Nanobody mutations against a bacterial HPt domain-containing protein

The target, an HPt domain-containing protein: MSEGNELIDMEEILEIMDNDLELINECFQDFMNEYPQMLKNIQNAILSGDAKGLDSHAHKLKGSLRYLAASKTADIASKLEYKGKTGELEGTESILETLSESCEKLKVFMNAYKS

The starting nanobody, numbered sequentially along the chain: QVQLQESGGGLVAAGGSLRLSCAASGNILRRFGLGWYRQAPGKERELVASISRVEETNYADSVKGRFTISRDNAKNTVYLAMASLKPEDTAVYYCAALRRRGLTDSVLFEAEVDYWGQGTQVTVSS

Predicted starting complex, target first:
């Protein structure tokens, strides 16, 4: 099994998207286009101490990842969402680095899936 | 071509509830951001509620806490549950769909709507 299978549950995403392969490809493209700005929004919230912004931006990224059946990556985003909800921003930079690395692995998988 | 068909409108007393439905042709709602607009007599059409492909929602301030938008992609339908209705909610309600909204963007500008339903009348009497 490829590394993409560990990051995206392809059986689950087929169920979520009603076996619509064109929709899956479109959503992969949308995610690849959108996640860099989502990560930048999270980074900016962390740097400015904006806990409410961190909660909101991490929540949006988490939702996108769960829709794509990327549960492991979504769980990382959920940690940032929780930090935003509680206002406990210590350690968020390390979590963001892990989240960014996981999103880059997703991008590699999504590009290989399209080809 | 997407075709949108609203239903569930009608006359209701103030304080009452209605649920609007919008059925789409084909199995295509998963590809769209969706919304409900309304137009009262003599007024411009305004956004009531919208929902992204990943179910992020947005509501007009005038309806927050009273209206709920939802989608059922398996039934190819979007809903607007309306509670605590007021006479000022009287309007024609339109279903709207926008392709290319990205995954999470739930904000709709009227000029960006790709497809409109025919509208359903909601009349709230005192």
């Amino acid at each position: 099994m490829s590394e993409g299978n560990e990051l995206i549950d392809m059986e689950e995403i087929l169920e979520i998207m009603d076996n619509d392969l064109e929709l899956i490809n479109e959503c992969f493209q949308d995610f690849m286009n959108e996640y860099p700005q989502m990560l930048k929004n999270i980074q900016n919230a962390i740097l400015s101490g904006d806990a409410k912004g961190l909660d909101s931006h991490a929540h949006k990224l988490k939702g996108s990842l769960r829709y794509l059946a990327a549960s492991k990556t979504a769980d990382i985003a959920s940690k940032l969402e929780y930090k935003g909800k509680t206002g406990e921003l210590e350690g968020t930079e390390s979590i963001l680095e892990t989240l960014s690395e996981s999103c880059e692995k997703l991008k590699v998988f999504m590009n290989a899936y399209k080809s | 071509q997407v075709q949108l068909q609203e239903s569930g409108g009608g006359l209701v007393a103030a304080g009452g509830s209605l649920r609007l439905s919008c059925a789409a042709s084909g199995n295509i709602l998963r590809r769209f951001g969706l919304g409900w607009y309304r137009q009262a007599p003599g007024k411009e059409r305004e956004l009531v509620a919208s929902i992204s492909r990943v179910e992020e929602t947005n509501y007009a301030d005038s309806v927050k806490g009273r209206f709920t938008i939802s989608r059922d992609n398996a039934k190819n339908t979007v809903y607007l549950a309306m509670a605590s209705l007021k006479p000022e909610d009287t309007a024609v309600y339109y279903c709207a769909a926008l392709r290319r909204r990205g995954l999470t963007d739930s904000v709709l500008f009227e000029a960006e709507v790709d497809y409109w339903g025919q509208g359903t009348q909601v009349t709230v009497s005192s």

All structures and binding effects described here are computed predictions, not measurements.

1. What happens when the binder takes threonine in place of Arg30, leucine in place of Arg31, glycine in place of Glu56 and arginine in place of Gly102? In CDR1, Arg30 hydrogen-bonds to the backbone of target Ile16 and rests on Met17 and Leu23, while Arg31 forms salt bridges with target Asp20, Glu22 and Glu26. Glu56 (CDR2) and Gly102 (CDR3) only graze the target. The set is predicted to be deleterious, and the starting design remains the running best. The variant cannot be placed reliably on the target. Removing positive charge from beside an acidic patch is a plausible cause, though no mutation is isolated.

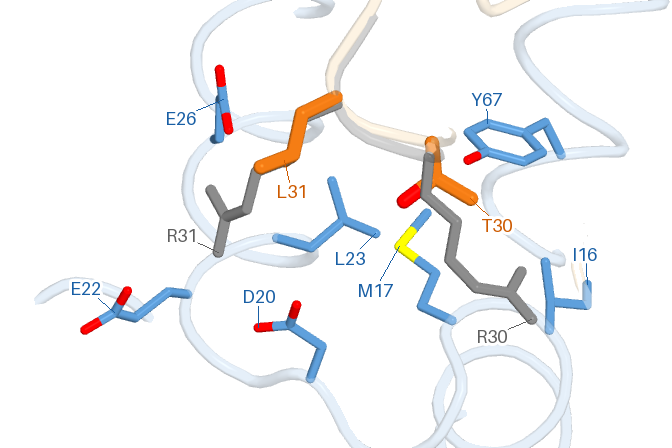
Leucine in place of Arg31 and threonine in place of Arg30, overlaid on the earlier pose near target Ile16, Asp20, Glu22 and Glu26, with old side chains gray, new ones orange and target residues blue. Each close-up shows one of several predicted models, with close polar atoms joined by dashes; the text goes by what most predictions agree on, which may be fewer bonds.

2. How does the binder fare with glutamate in place of Arg30, lysine in place of Arg31, glycine in place of Arg53 and arginine in place of Leu103? Besides the CDR1 contacts just described, this involves the salt bridge from Arg53 in CDR2 to target Asp30. Leu103, in CDR3, lies against target Cys27, Asp30, Phe31 and Tyr67, and its backbone hydrogen-bonds to Glu34. The variant is expected to be a weaker binder and is set aside. No dependable pose emerges. An added acid near an acidic surface could be responsible, as could a lost salt bridge or a charge in a largely hydrophobic site.

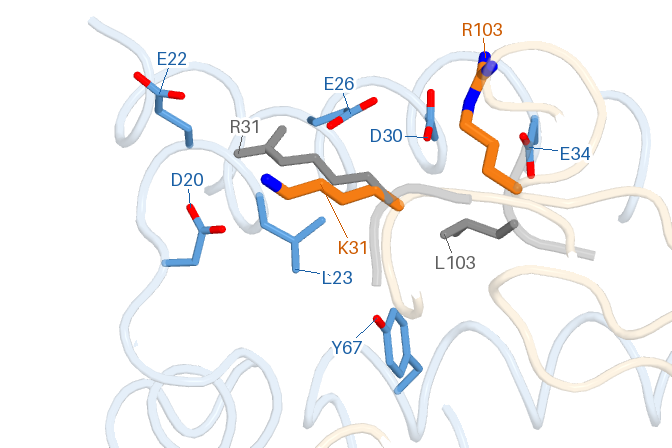
Arginine in place of Leu103 and lysine in place of Arg31, overlaid on the earlier pose near target Asp20, Glu26, Asp30 and Tyr67.

3. What about valine in place of Leu103 alone? The leucine reaches the helical surface around target Cys27, Phe31 and Tyr67. This mutation is expected to hurt, so leucine stays. The binding mode becomes uncertain. Valine is also hydrophobic, but it is shorter and branches next to the backbone, which suggests that the site needs leucine's reach and shape.

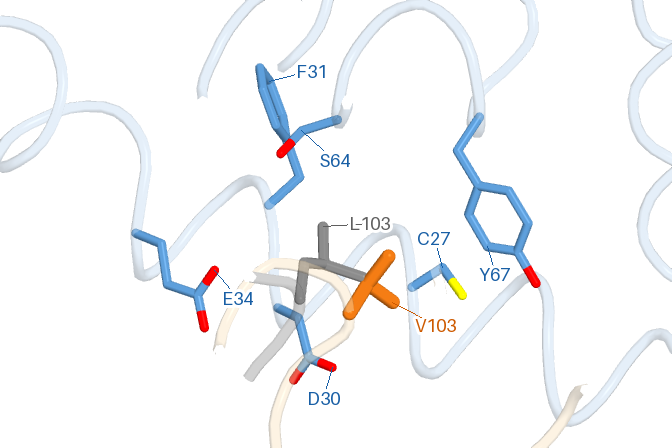
Valine in place of Leu103, with target Cys27, Asp30, Phe31 and Tyr67.

4. What comes of arginine in place of Ile28, valine in place of Arg30, histidine in place of Arg99 and tyrosine in place of Thr104? Ile28, in CDR1, has no lasting target contact, and Arg30 bonds to the backbone of target Ile16. In CDR3, Arg99 pairs with target Glu26 and Thr104 touches Met38. The combination is predicted to be beneficial and becomes the running best. The pose shifts: Arg28 hydrogen-bonds to the backbone of target Glu15, Val30 meets Ile16 and Tyr67, and His99 has no consistent partner. Tyr104 spreads over target Asp30, Phe31, Glu34 and Met38 and hydrogen-bonds to Ser64. Binder Arg53 and Val54 gain contacts with target Tyr67 and Ser64, respectively. The broader coverage may outweigh the loss of polar bonds to target Asp18 and Glu26, but the credit belongs to the whole set.

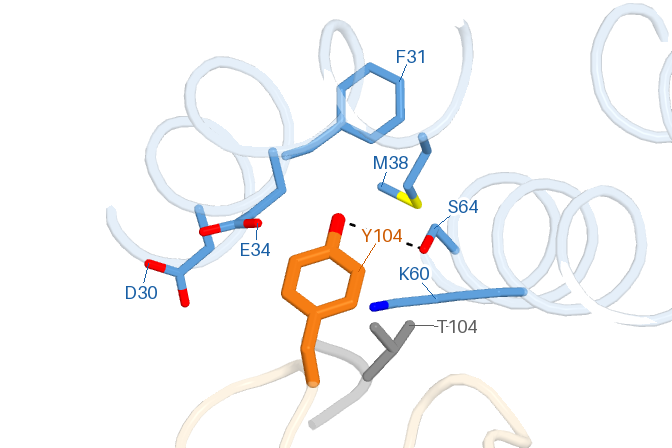
Tyrosine in place of Thr104, with target Phe31, Glu34, Met38 and Ser64.

5. What is the effect of threonine in place of Val54, glycine in place of Glu55, proline in place of Arg101 and proline in place of Leu103? In CDR2, Val54 sits against target Gly63, Ser64 and Tyr67, and Glu55 brushes His59. In CDR3, Arg101 has no stable contact, while Leu103 touches target Cys27, Asp30 and Tyr67. These mutations are predicted to destabilize the complex greatly and are dropped. The model finds no convincing placement. Proline restricts the backbone and lacks an amide hydrogen, so two close together may distort CDR3.

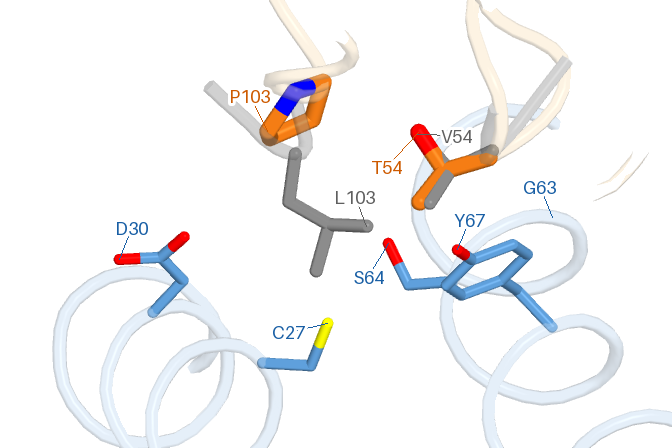
Proline in place of Leu103 and threonine in place of Val54, overlaid on the earlier pose near target Cys27, Asp30, Ser64 and Tyr67.

6. How does the complex respond to methionine in place of Val30, isoleucine in place of Arg31, tyrosine in place of Arg53 and tryptophan in place of Tyr104? Val30 touches target Ile16 and Tyr67, and Arg31 now only skims the target. Arg53 lies against target Tyr67 and hydrogen-bonds to it, while Tyr104 covers the patch from Phe31 to Ser64. A much weaker binder is expected, and the step 4 design stands. With no trustworthy pose, the cause is unclear: bulkier side chains may crowd the interface, and losing two arginines may reduce attraction to the acidic target.

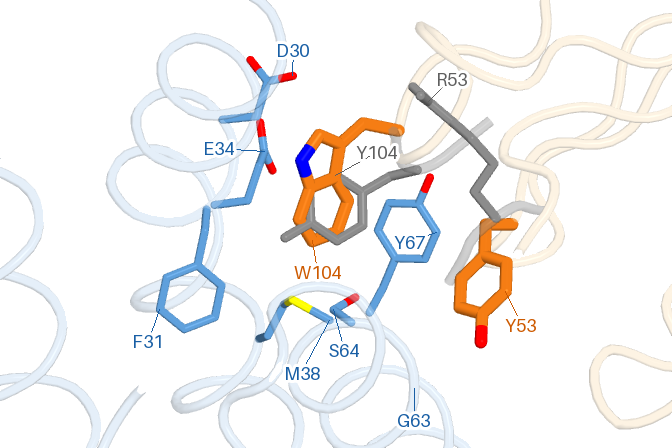
Tryptophan in place of Tyr104 and tyrosine in place of Arg53, with target Phe31, Met38, Ser64 and Tyr67.

7. What does asparagine in place of Gly33 do? This CDR1 glycine makes no sustained contact with the target. The mutation is predicted to be strongly beneficial, and the variant becomes the running best. Asn33 does not engage the target either, but binder Arg101 now forms salt bridges with target Asp20 and Glu26 and leans on Leu23. The effect seems indirect. Asparagine may restrain the backbone or support CDR3 so that the arginine faces the acids, although the contacts do not reveal how.

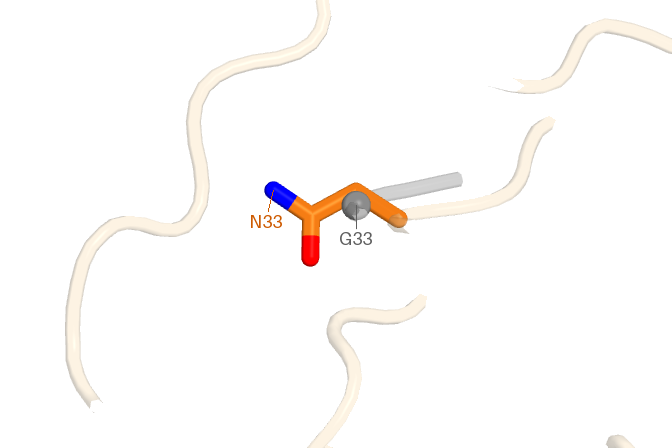
Asparagine in place of Gly33, with no target residue close enough to be drawn.

8. What follows from asparagine in place of Glu56, glycine in place of Arg101, serine in place of Tyr104 and threonine in place of Asp105? Glu56 grazes target Lys60, and Asp105 has no regular partner. Arg101 bridges target Asp20 and Glu26, and Tyr104 contacts target Asp30, Glu34, Met38, Lys60 and Ser64. The set is expected to hurt badly and is not kept. Its pose is unresolved. Cutting back two large interface side chains at once is the likeliest explanation.

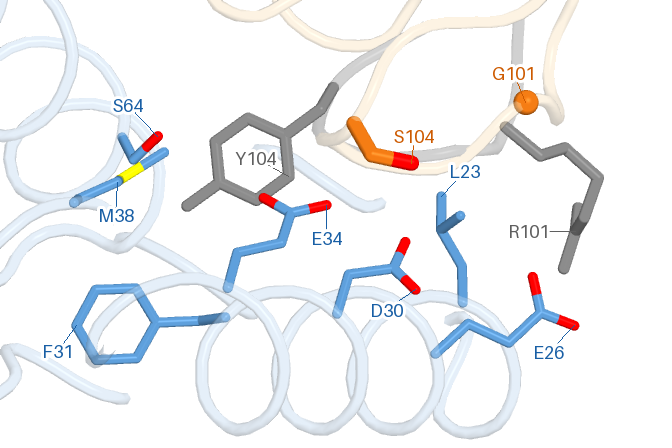
Serine in place of Tyr104 and glycine in place of Arg101, with target Leu23, Glu26, Glu34 and Met38.

9. Where does the design stand with alanine in place of Arg31, serine in place of Arg53, valine in place of Glu55 and tryptophan in place of Leu103? Arg31 now pairs with target Asp18 and hydrogen-bonds to the backbone of Glu15 and Ile16. Arg53 rests on target Tyr67, and the backbone of Glu55 bonds to target His59. Leu103 fits against target Cys27, Phe31 and Tyr67, with a backbone bond to Asp30. The prediction is strongly deleterious, leaving the running best unchanged. The variant has no well-defined placement. Tryptophan may be too big for the leucine's site, but the lost arginines could matter as much.

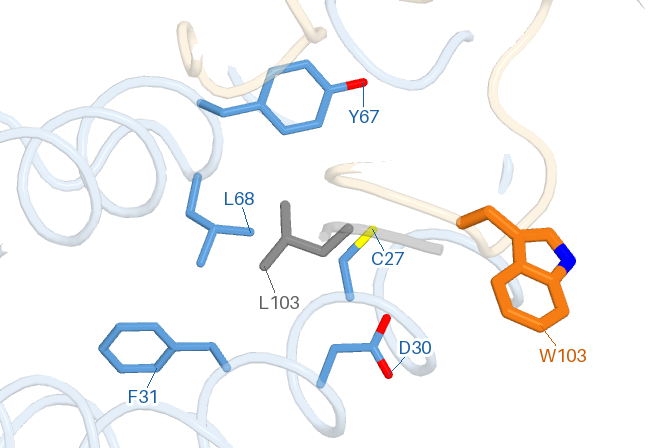
Tryptophan in place of Leu103, overlaid on the earlier pose near target Cys27, Phe31, Tyr67 and Leu68.

10. What results from threonine in place of Val54, glycine in place of Glu55, tryptophan in place of Arg100 and glycine in place of Arg101? Val54 and Glu55 hold CDR2 against the target helix that carries His59 and Tyr67. Arg100, in CDR3, has no persistent contact, whereas Arg101 bridges target Asp20 and Glu26. The variant is expected to be a far weaker binder and is discarded. It adopts a different pose, with Trp100 lying across target Cys27, Phe31, Met38, Tyr67 and Leu68 and hydrogen-bonding to Glu34. Thr54 and Gly55 lose hold of the target, and Gly101 only skims target Gly63 and Ser64. One extensively engaged aromatic side chain apparently cannot replace the lost salt bridges and CDR2 contacts.

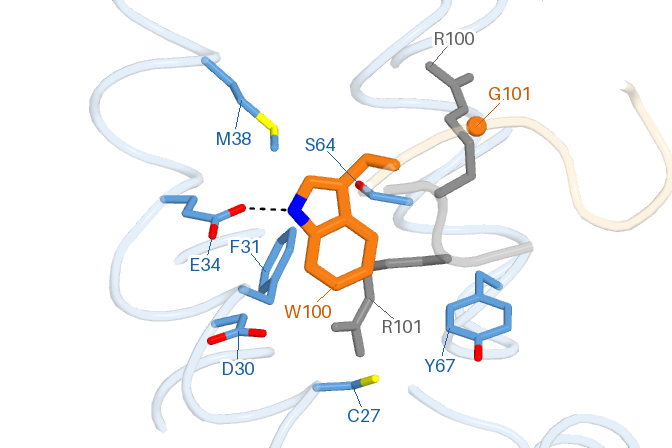
Tryptophan in place of Arg100 and glycine in place of Arg101, with the old binder overlaid on the new pose near target Phe31, Glu34, Met38 and Tyr67.

11. How does threonine in place of Tyr104, a return to the starting residue, play out? The tyrosine spans target Asp30, Glu34, Met38 and Lys60 and hydrogen-bonds to Ser64. The reversion is predicted to destabilize the complex substantially, so tyrosine is retained. Thr104 reaches only target Glu34, and binder Arg101 slips off target Leu23. Threonine is probably too short to cover this patch, which suggests that tyrosine contributes to the gain in step 4.

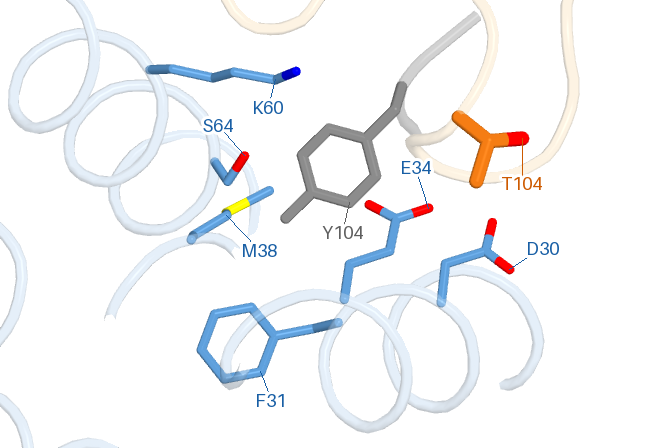
Threonine in place of Tyr104, with target Glu34, Met38, Lys60 and Ser64.

12. What does proline in place of Leu103 do by itself? The leucine's side chain meets target Cys27, Phe31 and Tyr67, and its backbone hydrogen-bonds to Asp30. The mutation is expected to hurt severely and is rejected. No reliable pose is found. Proline has less reach and cannot donate a backbone hydrogen bond, so it may forfeit both roles. It could also account for the result of step 5.

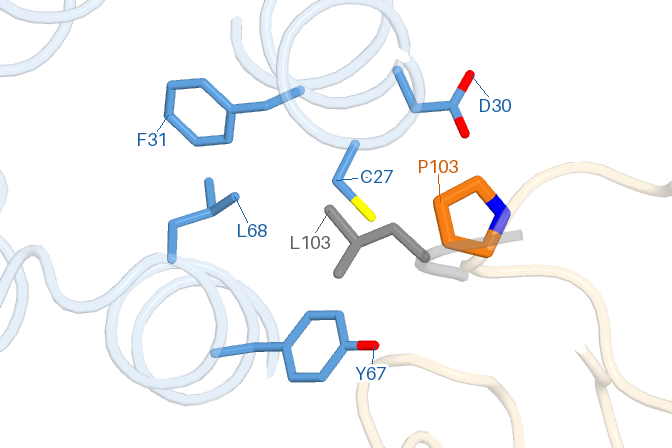
Proline in place of Leu103, with target Cys27, Asp30, Phe31 and Tyr67.

13. What happens with lysine in place of Arg53, isoleucine in place of Glu56, asparagine in place of Gly102 and leucine in place of Tyr104? Arg53 lies on target Tyr67, while Glu56 and Gly102 merely brush target Lys60 and Asp30, respectively. Tyr104 covers the patch around target Met38 and bonds to Ser64. This variant is expected to be a much stronger binder and takes over as the running best. Lys53 stays on target Tyr67, Ile56 settles against Lys60, Asn102 hydrogen-bonds to Asp30, and Leu104 contacts Glu34, Met38 and Lys60. Binder Leu103 trades target Cys27 for Leu68, and binder Arg31 replaces Val30 against target Tyr67. Turning marginal contacts into firm ones may explain the gain, though the mutations are not separated. The hydrogen bond to target Ser64 appears dispensable.

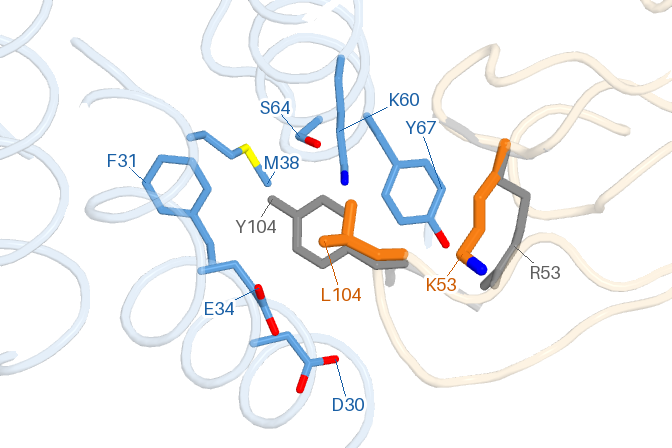
Leucine in place of Tyr104 and lysine in place of Arg53, with target Glu34, Met38, Lys60 and Tyr67.

14. What about threonine in place of Val54 on its own? The valine lies against target Gly63, Ser64 and Tyr67. The mutation is predicted to be neutral, and the running best keeps valine. Threonine has nearly the same shape and makes the same contacts, so size may matter more here than polarity. That makes it an unlikely main cause of the losses in steps 5 and 10.

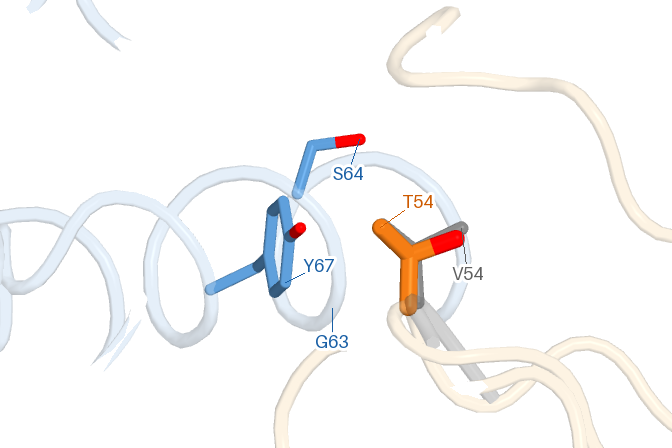
Threonine in place of Val54, with target Gly63, Ser64 and Tyr67.

15. What is the effect of glutamate in place of Asn27? This CDR1 asparagine only grazes target Asp18. Predicted binding is about unchanged, and the mutation is not carried forward. Glu27 puts a negative charge close to target Asp18, and binder Arg31 loses its salt bridge to that residue. The contacts do not explain why this costs so little, though this edge of the interface may simply be forgiving.

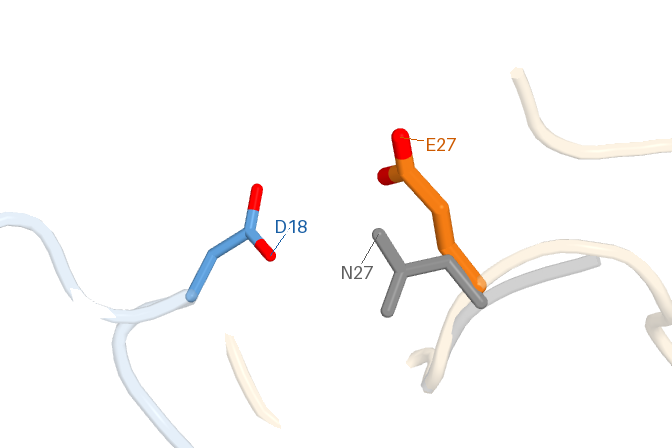
Glutamate in place of Asn27, with target Asp18.

16. How does the binder fare with glutamine in place of Arg101? The arginine forms salt bridges with target Asp20 and Glu26 and rests on Leu23. The mutation is predicted to be strongly deleterious, so arginine stays. Gln101 only brushes target Asp30, and binder Asn102 loses its hydrogen bond there. Binder Arg31 gives up target Tyr67 and its salt bridge to Asp18 while moving onto Leu23, and binder Arg28 comes against target Asp18. Shorter and uncharged, glutamine presumably cannot hold the two acids, and the neighboring contacts rearrange.

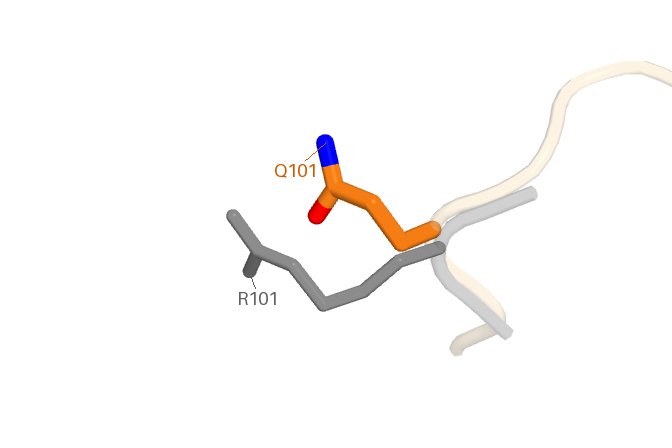
Glutamine in place of Arg101, with the old binder overlaid on the new pose and no target residue close enough to be drawn.

The best design overall comes from step 13 and also carries the mutations of steps 4 and 7. It has a confidently modelled interface and is predicted to bind far better than the starting nanobody.

Its sequence: QVQLQESGGGLVAAGGSLRLSCAASGNRLVRFNLGWYRQAPGKERELVASISKVEITNYADSVKGRFTISRDNAKNTVYLAMASLKPEDTAVYYCAALHRRNLLDSVLFEAEVDYWGQGTQVTVSS

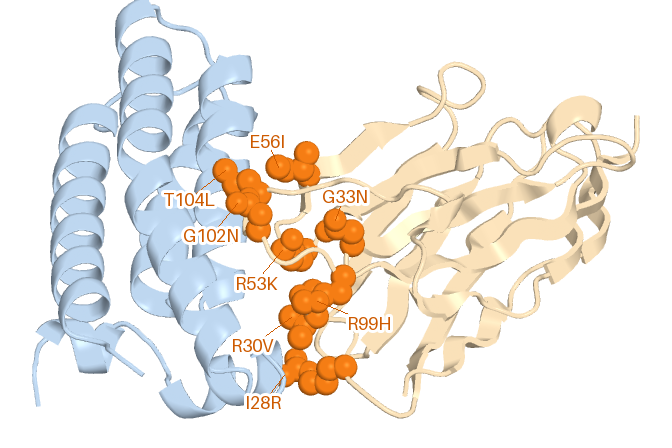
The whole final complex, with the target pale blue, the binder pale orange and the side chains that differ from the start as orange spheres.

What does this target want from a binder? The predictions favor an interface carried by CDR3, with the clearest evidence at binder positions 101, 103 and 104. They favor arginine at 101 to pair with target Asp20 and Glu26, and leucine at 103 to fit against target Phe31, Tyr67 and Leu68. At 104 they favor a sizeable, largely hydrophobic side chain, leucine or tyrosine, that reaches target Met38 and Lys60. Asparagine is preferred over glycine at 33, apparently as indirect support.

Around that core, valine or threonine at 54 suits target Gly63, Ser64 and Tyr67. The best model also pairs binder Arg28 and Arg31 with target Glu15 and Asp18, and sets binder Lys53, Ile56 and Asn102 against target Tyr67, Lys60 and Asp30, respectively, though none of these is tested alone. The predictions argue against removing the charge at 101, putting valine or proline at 103, or shrinking 104 to threonine. Less directly, they discourage stripping several positive charges from loops that face this acidic surface.